Reshaping a nanobody against a Chitinophaga KTSC domain

The target is a KTSC domain-containing protein from Chitinophaga.

Target sequence: MPSSVIRAYYYDGLHAVLRIVFMSGAIYDYEAVPEAIYRAMKKARSKGTYFNEAIKDKFRFTRYQDK

Starting nanobody, numbered sequentially along the chain: QVQLQESGGGLVAAGGSLRLSCAASGNVSSIMLMGWYRQAPGKERELVASIFPYGLTYYADSVKGRFTISRDNAKNTVYLAMASLKPEDTAVYYCAAVSRFISERYSRRAEYYQYWGQGTQVTVSS

Folding the sequences together gives this model.
Amino acid sequence: MPSSVIRAYYYDGLHAVLRIVFMSGAIYDYEAVPEAIYRAMKKARSKGTYFNEAIKDKFRFTRYQDK
Amino acid sequence: QVQLQESGGGLVAAGGSLRLSCAASGNVSSIMLMGWYRQAPGKERELVASIFPYGLTYYADSVKGRFTISRDNAKNTVYLAMASLKPEDTAVYYCAAVSRFISERYSRRAEYYQYWGQGTQVTVSS
């Protein structure tokens, strides 16, 4: 299995949504993500490791399959 | 800031096709979401389609299968290919853009879009 290699991430601070765009092209929107989590991800040495430890399986999400 | 200029509107017979273009200028590297709204007389402005730089799209149910949004990031231009046009598609079409991420469920609200074009009229005759 390829690792969860993150291509880009974006945060909607008004609605607490964290979008993760993976190198695979998969796009996930994580709900109710506190801004502190987003800020910690921004500072993390490894975004992928931080995502796996602090975000994956901790928040409800919607997956998008367009491209 | 960002300026948006639409083109390609006009009069077309029902069943016909048109292609709208929207060129962005100014601080274009900051643009995140681009889309097309339309407003028919006496109706609220509605989102028709939107597209992110990485290709994720949205379409209103009323246009799915007939309209295609595309984006040329190198030219900072978004296009709306409209096929199988109906008189109900008659409206002023507005290009809109925003420089920040807005999550999918909120991108349908016009108040979140920062930049708007002047609009281009599309008229579909029966």

All structures and effects on binding here are computed estimates, not measured results.

The first mutant is M32E/E104F. In the binder's CDR1, M32 rests on target Y10, while E104 in CDR3 forms a salt bridge with target R19 and touches Y64. Would this mutant outcompete the starting design?

Prediction: No, plausibly it would lose, so the start remains the running best. The mutant finds no reliable binding position. A charge beside Y10 or the loss of the salt bridge could each be responsible.

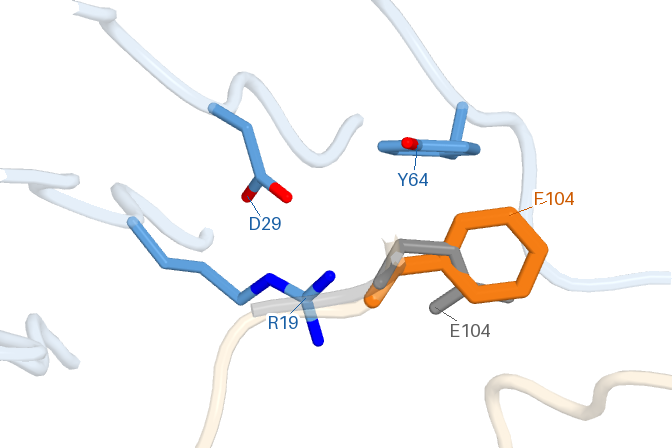
E104F near target R19, D29 and Y64, with the old side chain gray, the new one orange and target residues blue. Here and below, any dashes link polar atoms that lie close in one sampled model; only those that persist from model to model count as bonds in the text.

Binder Y54, in CDR2, lies against target Y10, R19, V21 and I27 and hydrogen-bonds to R19. Is Y54D better, worse or the same as the running best?

Prediction: Better, and Y54D is carried forward. The aspartate forms a salt bridge with R19 while still touching V21 and I27, and binder P53 now meets Y10. Binder E104 loses its own bridge to R19, and L56 leaves I27. A short acid may be a better partner for the arginine from this side.

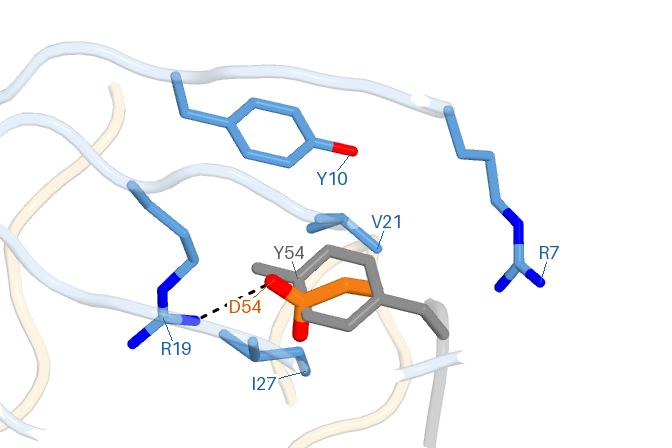
Y54D among target R7, Y10, R19, V21 and I27.

D54V/S103P replaces that aspartate along with a CDR3 serine that packs against target D12 and V17 and hydrogen-bonds to D12, partly through its backbone. Does the pair improve binding, or is it a liability?

Prediction: Neither; it is about neutral, and the running best stands. V54 touches only I27. P103 keeps the packing without the hydrogen bonds, and binder Y112 loses its hydrogen bond to target H15. Meanwhile, binder E104 recovers its bridge to R19, F52 reaches Y10 in place of P53, and L56 returns to I27, which may offset the losses.

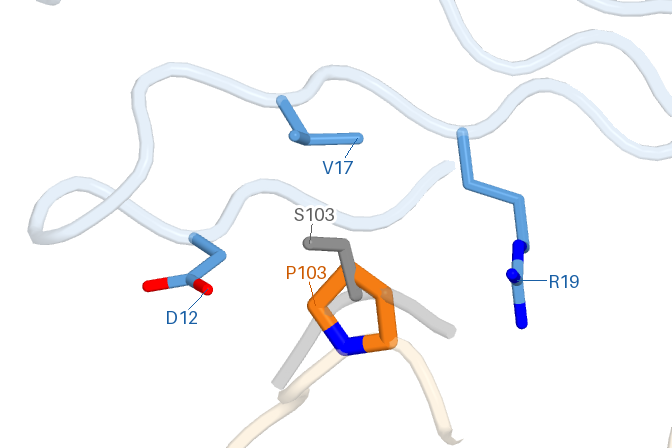
S103P beside target D12, V17 and R19.

D54Q/Y112R changes the binder's acidic partner for R19 and a CDR3 tyrosine that lies on target L14 and H15, hydrogen-bonding to the histidine. Does it weaken the interaction?

Prediction: Yes, greatly, and it is set aside. No dependable complex emerges. Glutamine cannot form the salt bridge and arginine lacks the aromatic ring, but their effects cannot be separated here.

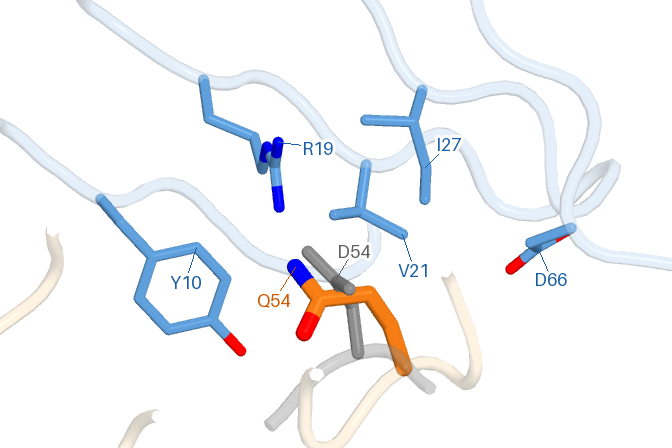
D54Q with target Y10, R19, V21, I27 and D66.

In the running best, binder E104 only brushes target R19, D29 and Y64. Suppose E104F were introduced alone. What would happen to binding?

Prediction: It would likely improve, and E104F joins Y54D in the running best. The new ring packs against Y64. With D54 serving R19, the glutamate probably contributes little and sits awkwardly near the acidic D29. This casts suspicion on M32E in the first mutant, although E104 still had a salt bridge to lose there.

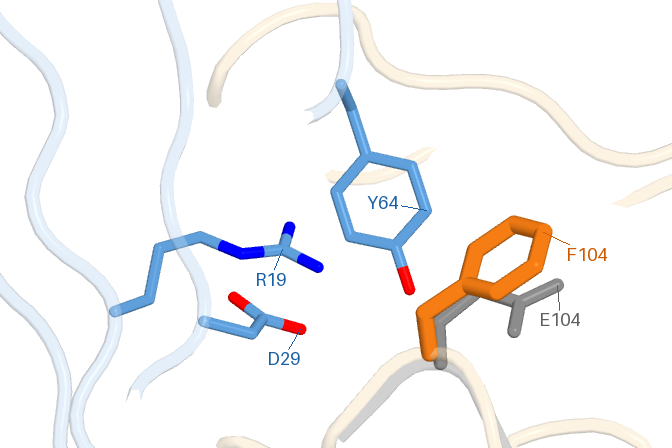
E104F next to target R19, D29 and Y64.

Binder I102, in CDR3, makes only glancing contact with target D12 and L14. Would I102T outcompete the running best?

Prediction: No, plausibly it would lose by a wide margin, and isoleucine stays. The mutant has no convincing placement on the target. Such light contacts do not explain this; the larger hydrophobic side chain may support the loop between F101 and S103.

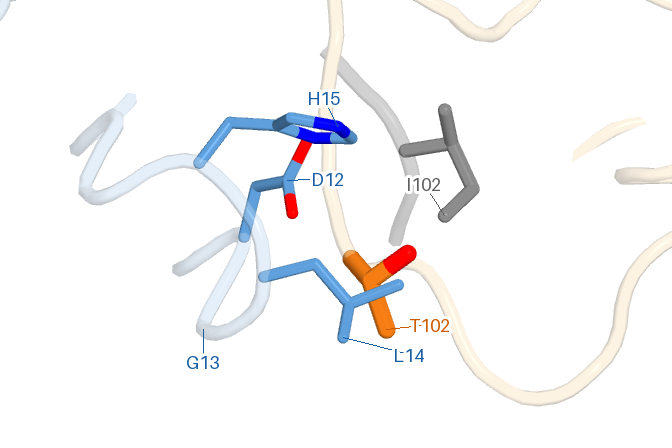
I102T overlaid on the earlier design's pose, near target D12, G13, L14 and H15.

In CDR2, binder F52 now just grazes target R19. Is F52L better, worse or the same as the running best?

Prediction: Much worse, so F52 is retained. Leucine grazes R19 too, and the only contact lost is between binder D54 and target V21. That seems too little to account for the drop. Perhaps the ring helps hold CDR2 in position.

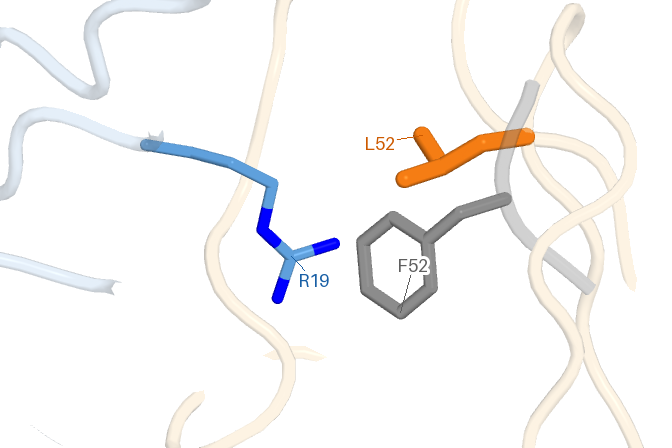
F52L beside target R19.

S103T/Y106D alters the binder serine that bonds to target D12 and a CDR3 tyrosine that rests on target H15. Does it improve binding, or is it a liability?

Prediction: It is a serious liability and is not kept. The binder no longer docks convincingly. Threonine preserves a hydroxyl but adds a branch that may crowd D12 and V17, while aspartate gives up the ring and adds negative charge near an acidic patch. Either could matter.

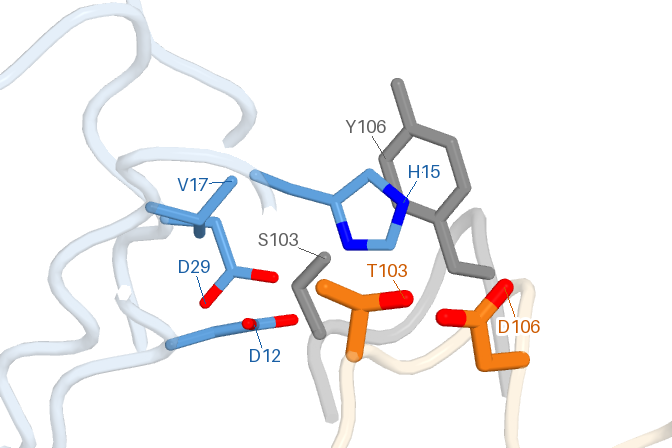
S103T/Y106D with target D12, H15, V17 and D29.

F52R/Y106E puts charges in place of the binder rings near target R19 and H15, respectively. Does it weaken the interaction?

Prediction: Yes, sharply, leaving the running best unchanged. The binding arrangement becomes uncertain. An arginine at 52 could repel R19, and glutamate cannot reproduce the tyrosine's flat surface against H15, though neither replacement is tested alone.

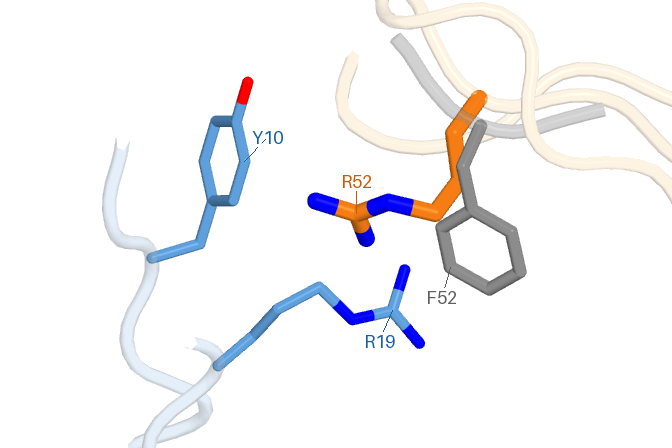
F52R laid onto the earlier design's pose, near target Y10 and R19.

Binder D54 pairs with target R19 and touches V21 and I27, while F104 sits against target Y64. Suppose D54F/F104L were introduced. What would happen to binding?

Prediction: It would probably weaken a great deal, so both residues stay as they are. F54 contacts target R7, A8, Y10 and V21, abandoning R19 and I27. L104 still reaches Y64, but binder S103 loses its packing on D12. The new hydrophobic contacts apparently cannot make up for leaving R19 without a salt bridge, and the smaller residue at 104 may add to the cost.

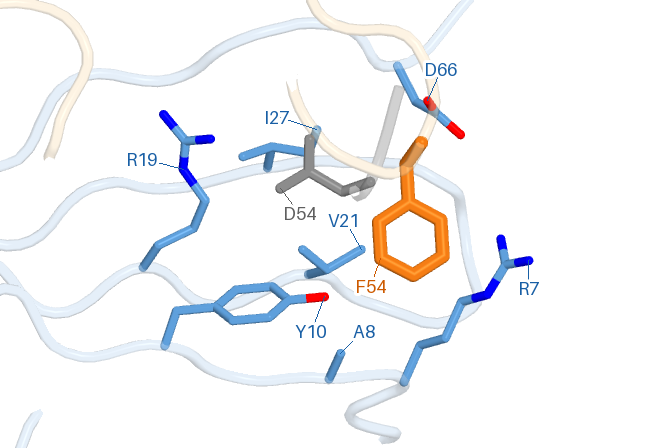
D54F among target R7, A8, Y10, R19, V21 and I27.

L56F/I102P changes a CDR2 leucine that leans on target Y64 and the binder isoleucine that skims D12 and L14. Would it outcompete the running best?

Prediction: No, it would plausibly fall far behind, and it is dropped. No trustworthy pose is found. Proline could distort CDR3 at a position already sensitive to threonine, so this says little about phenylalanine at 56.

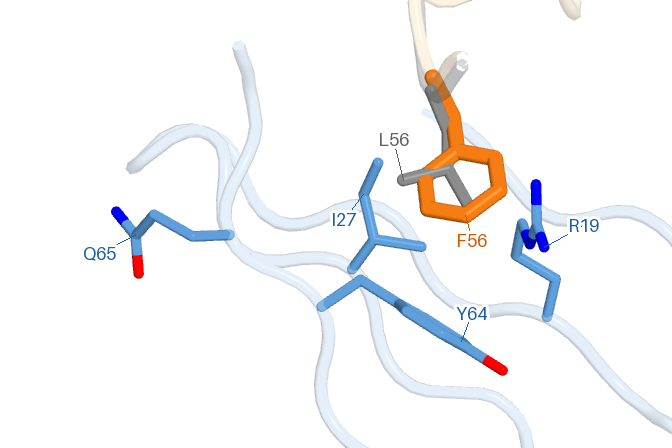
L56F superimposed on the earlier design's pose, with target R19, I27, Y64 and Q65.

G55D/L56Q changes neighbors in the binder's CDR2. G55 has no consistent contact with the target, and L56 touches target Y64. Is this mutant better, worse or the same as the running best?

Prediction: Better, and both replacements are carried forward. Q56 trades the Y64 contact for a hydrogen bond to R19, giving that arginine another polar partner beside D54. D55 makes no lasting target contact. The new bond is an appealing explanation, but the aspartate could also help through its charge or the loop's shape, so the credit belongs to the pair.

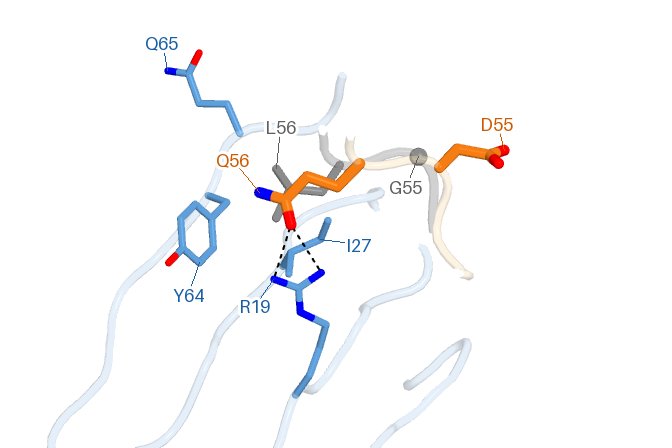
G55D/L56Q near target R19, I27, Y64 and Q65.

In the binder's CDR3, R100 lightly touches target L14, and Y106 packs against target H15. Does R100A/Y106R improve binding, or is it a liability?

Prediction: It is a major liability, and neither replacement is adopted. The complex has no well-defined arrangement. Mutants with either charge at 106 have now fared poorly, consistent with H15 preferring a ring, but each also carries another replacement.

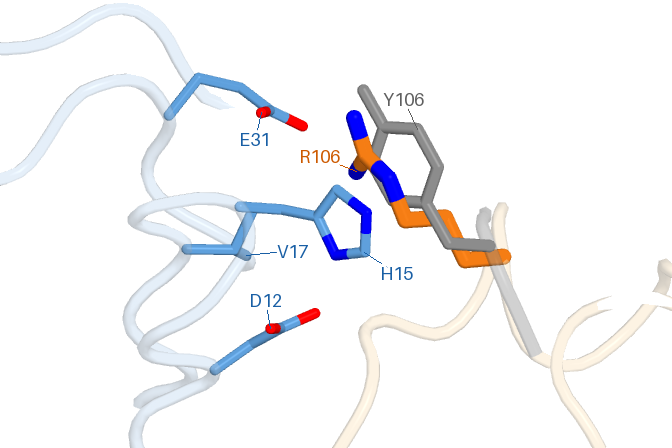
Y106R with target D12, H15, V17 and E31.

Binder S103 still nestles against target D12 and V17, hydrogen-bonding to D12. Does S103K weaken the interaction?

Prediction: Yes, severely, so serine stays. The mutant lacks a credible docked position. Although lysine might seem a natural partner for D12, its long side chain probably does not fit. The earlier tolerance of compact proline, alongside D54V, also points to size.

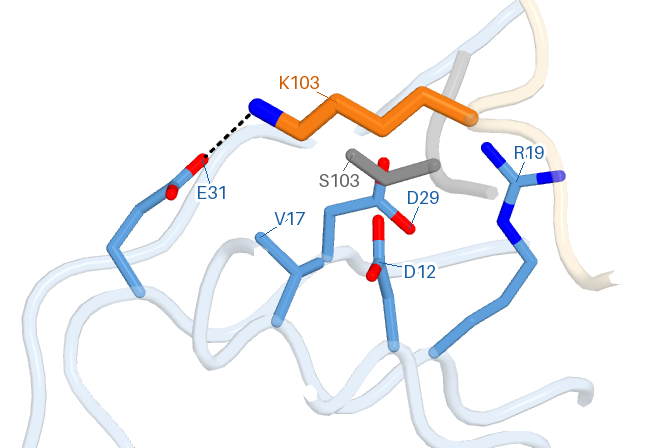
S103K among target D12, V17, R19, D29 and E31.

Binder Y112 covers target L14 and H15 and hydrogen-bonds to H15. Suppose Y112T were introduced. What would happen to binding?

Prediction: It would probably weaken, and the tyrosine is kept. T112 has no steady contact with the target. Threonine also has a hydroxyl, but is presumably too short to reach H15 or replace the ring's packing against this loop.

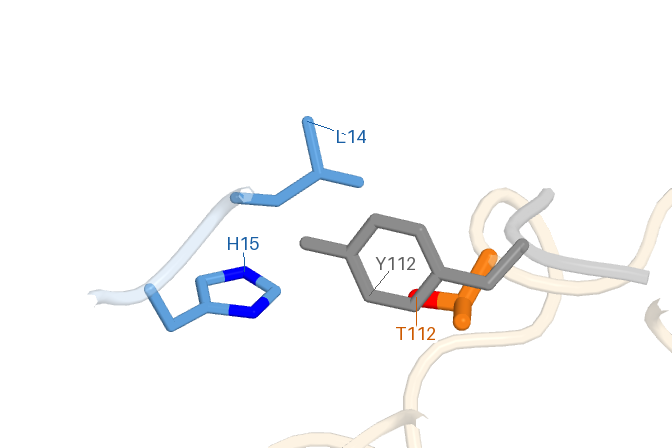
Y112T beside target L14 and H15.

S103Y puts an aromatic ring where the binder's serine meets target D12 and V17. Would it outcompete the running best?

Prediction: No, plausibly it would lose heavily, and it is discarded. Again the binder has no reliable placement. Keeping a hydroxyl does not seem enough when it comes on such a bulky side chain, reinforcing the idea that space here is tight.

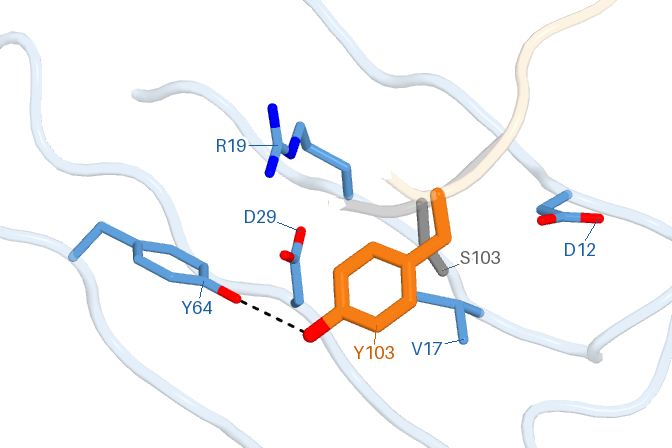
S103Y with target D12, V17, R19, D29 and Y64.

Binder R100 has only a faint contact with target L14. Is R100L better, worse or the same as the running best?

Prediction: Far worse, so arginine remains. No convincing complex forms in the model, although leucine might look well suited to L14. The contacts offer no explanation. Arginine may help shape CDR3 or complement nearby negative charge, either of which would also fit the R100A/Y106R result.

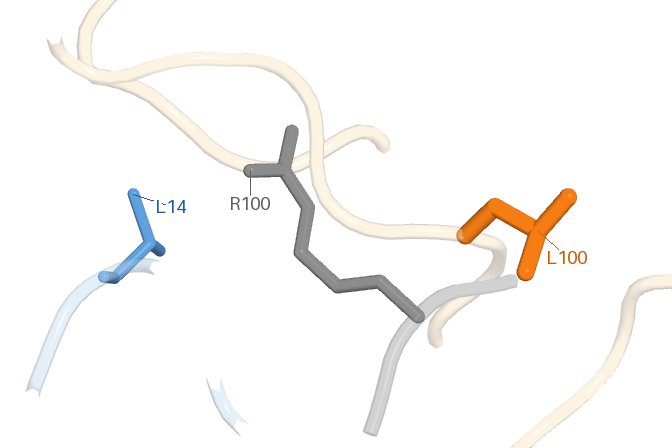
R100L placed on the earlier design's pose, beside target L14.

I102P/S103T changes both the binder isoleucine at the edge of target D12 and L14 and the serine bonded to D12. Does it improve binding, or is it a liability?

Prediction: It is a large liability and is not retained. The binding position is again unresolved. A constrained backbone next to a branched side chain may disturb the fit against D12. Both replacements appeared in earlier poorly scoring pairs, but neither has been isolated.

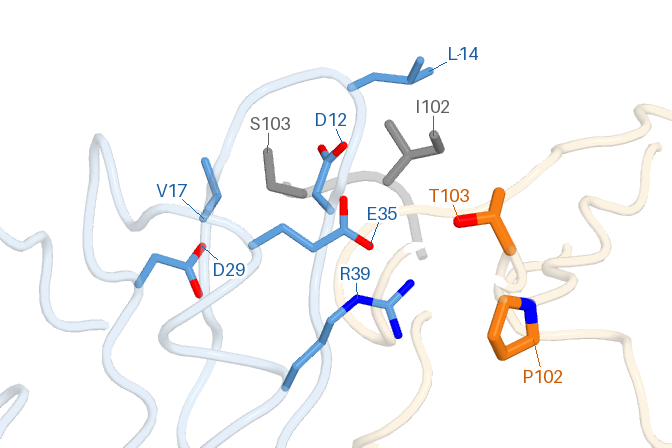
I102P/S103T with target D12, L14, V17, D29, E35 and R39.

The overall best is Y54D/G55D/L56Q/E104F. It is predicted to bind far better than the start, with moderate confidence in the modelled interface.

Final sequence: QVQLQESGGGLVAAGGSLRLSCAASGNVSSIMLMGWYRQAPGKERELVASIFPDDQTYYADSVKGRFTISRDNAKNTVYLAMASLKPEDTAVYYCAAVSRFISFRYSRRAEYYQYWGQGTQVTVSS

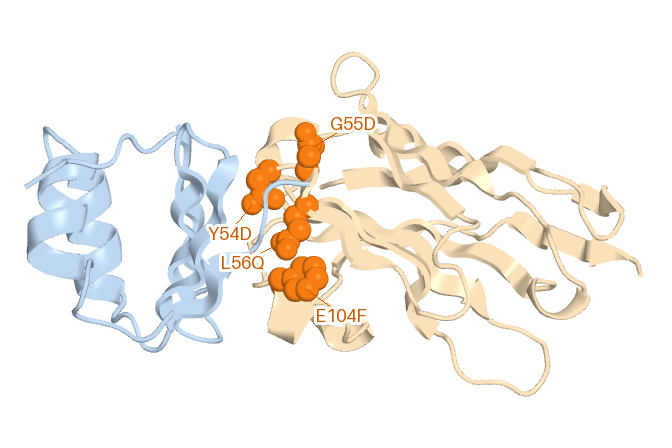
The final complex, with the target pale blue, the binder pale orange and side chains that differ from the start as orange spheres.

The predictions favor a binder that meets target R19 with a short acid at 54, which also touches V21 and I27, and with glutamine at 56, accompanied by D55. Around that polar center they favor hydrophobic and aromatic side chains: F104 against target Y64, and Y106 and Y112 against the loop bearing H15. Binder M32 and P53 rest on target Y10, and F101 spans Y10, Y11, D12 and R19, though P53 and F101 are never varied. Position 103 appears to need a small residue against target D12 and V17, with serine adding hydrogen bonds.

The same predictions argue against long or bulky residues at 103, shortening Y112 and, less certainly, charges at 32 or 106. They also favor keeping binder F52, R100 and I102, which scarcely touch the target yet are each computed to be very costly to replace with the residues tried.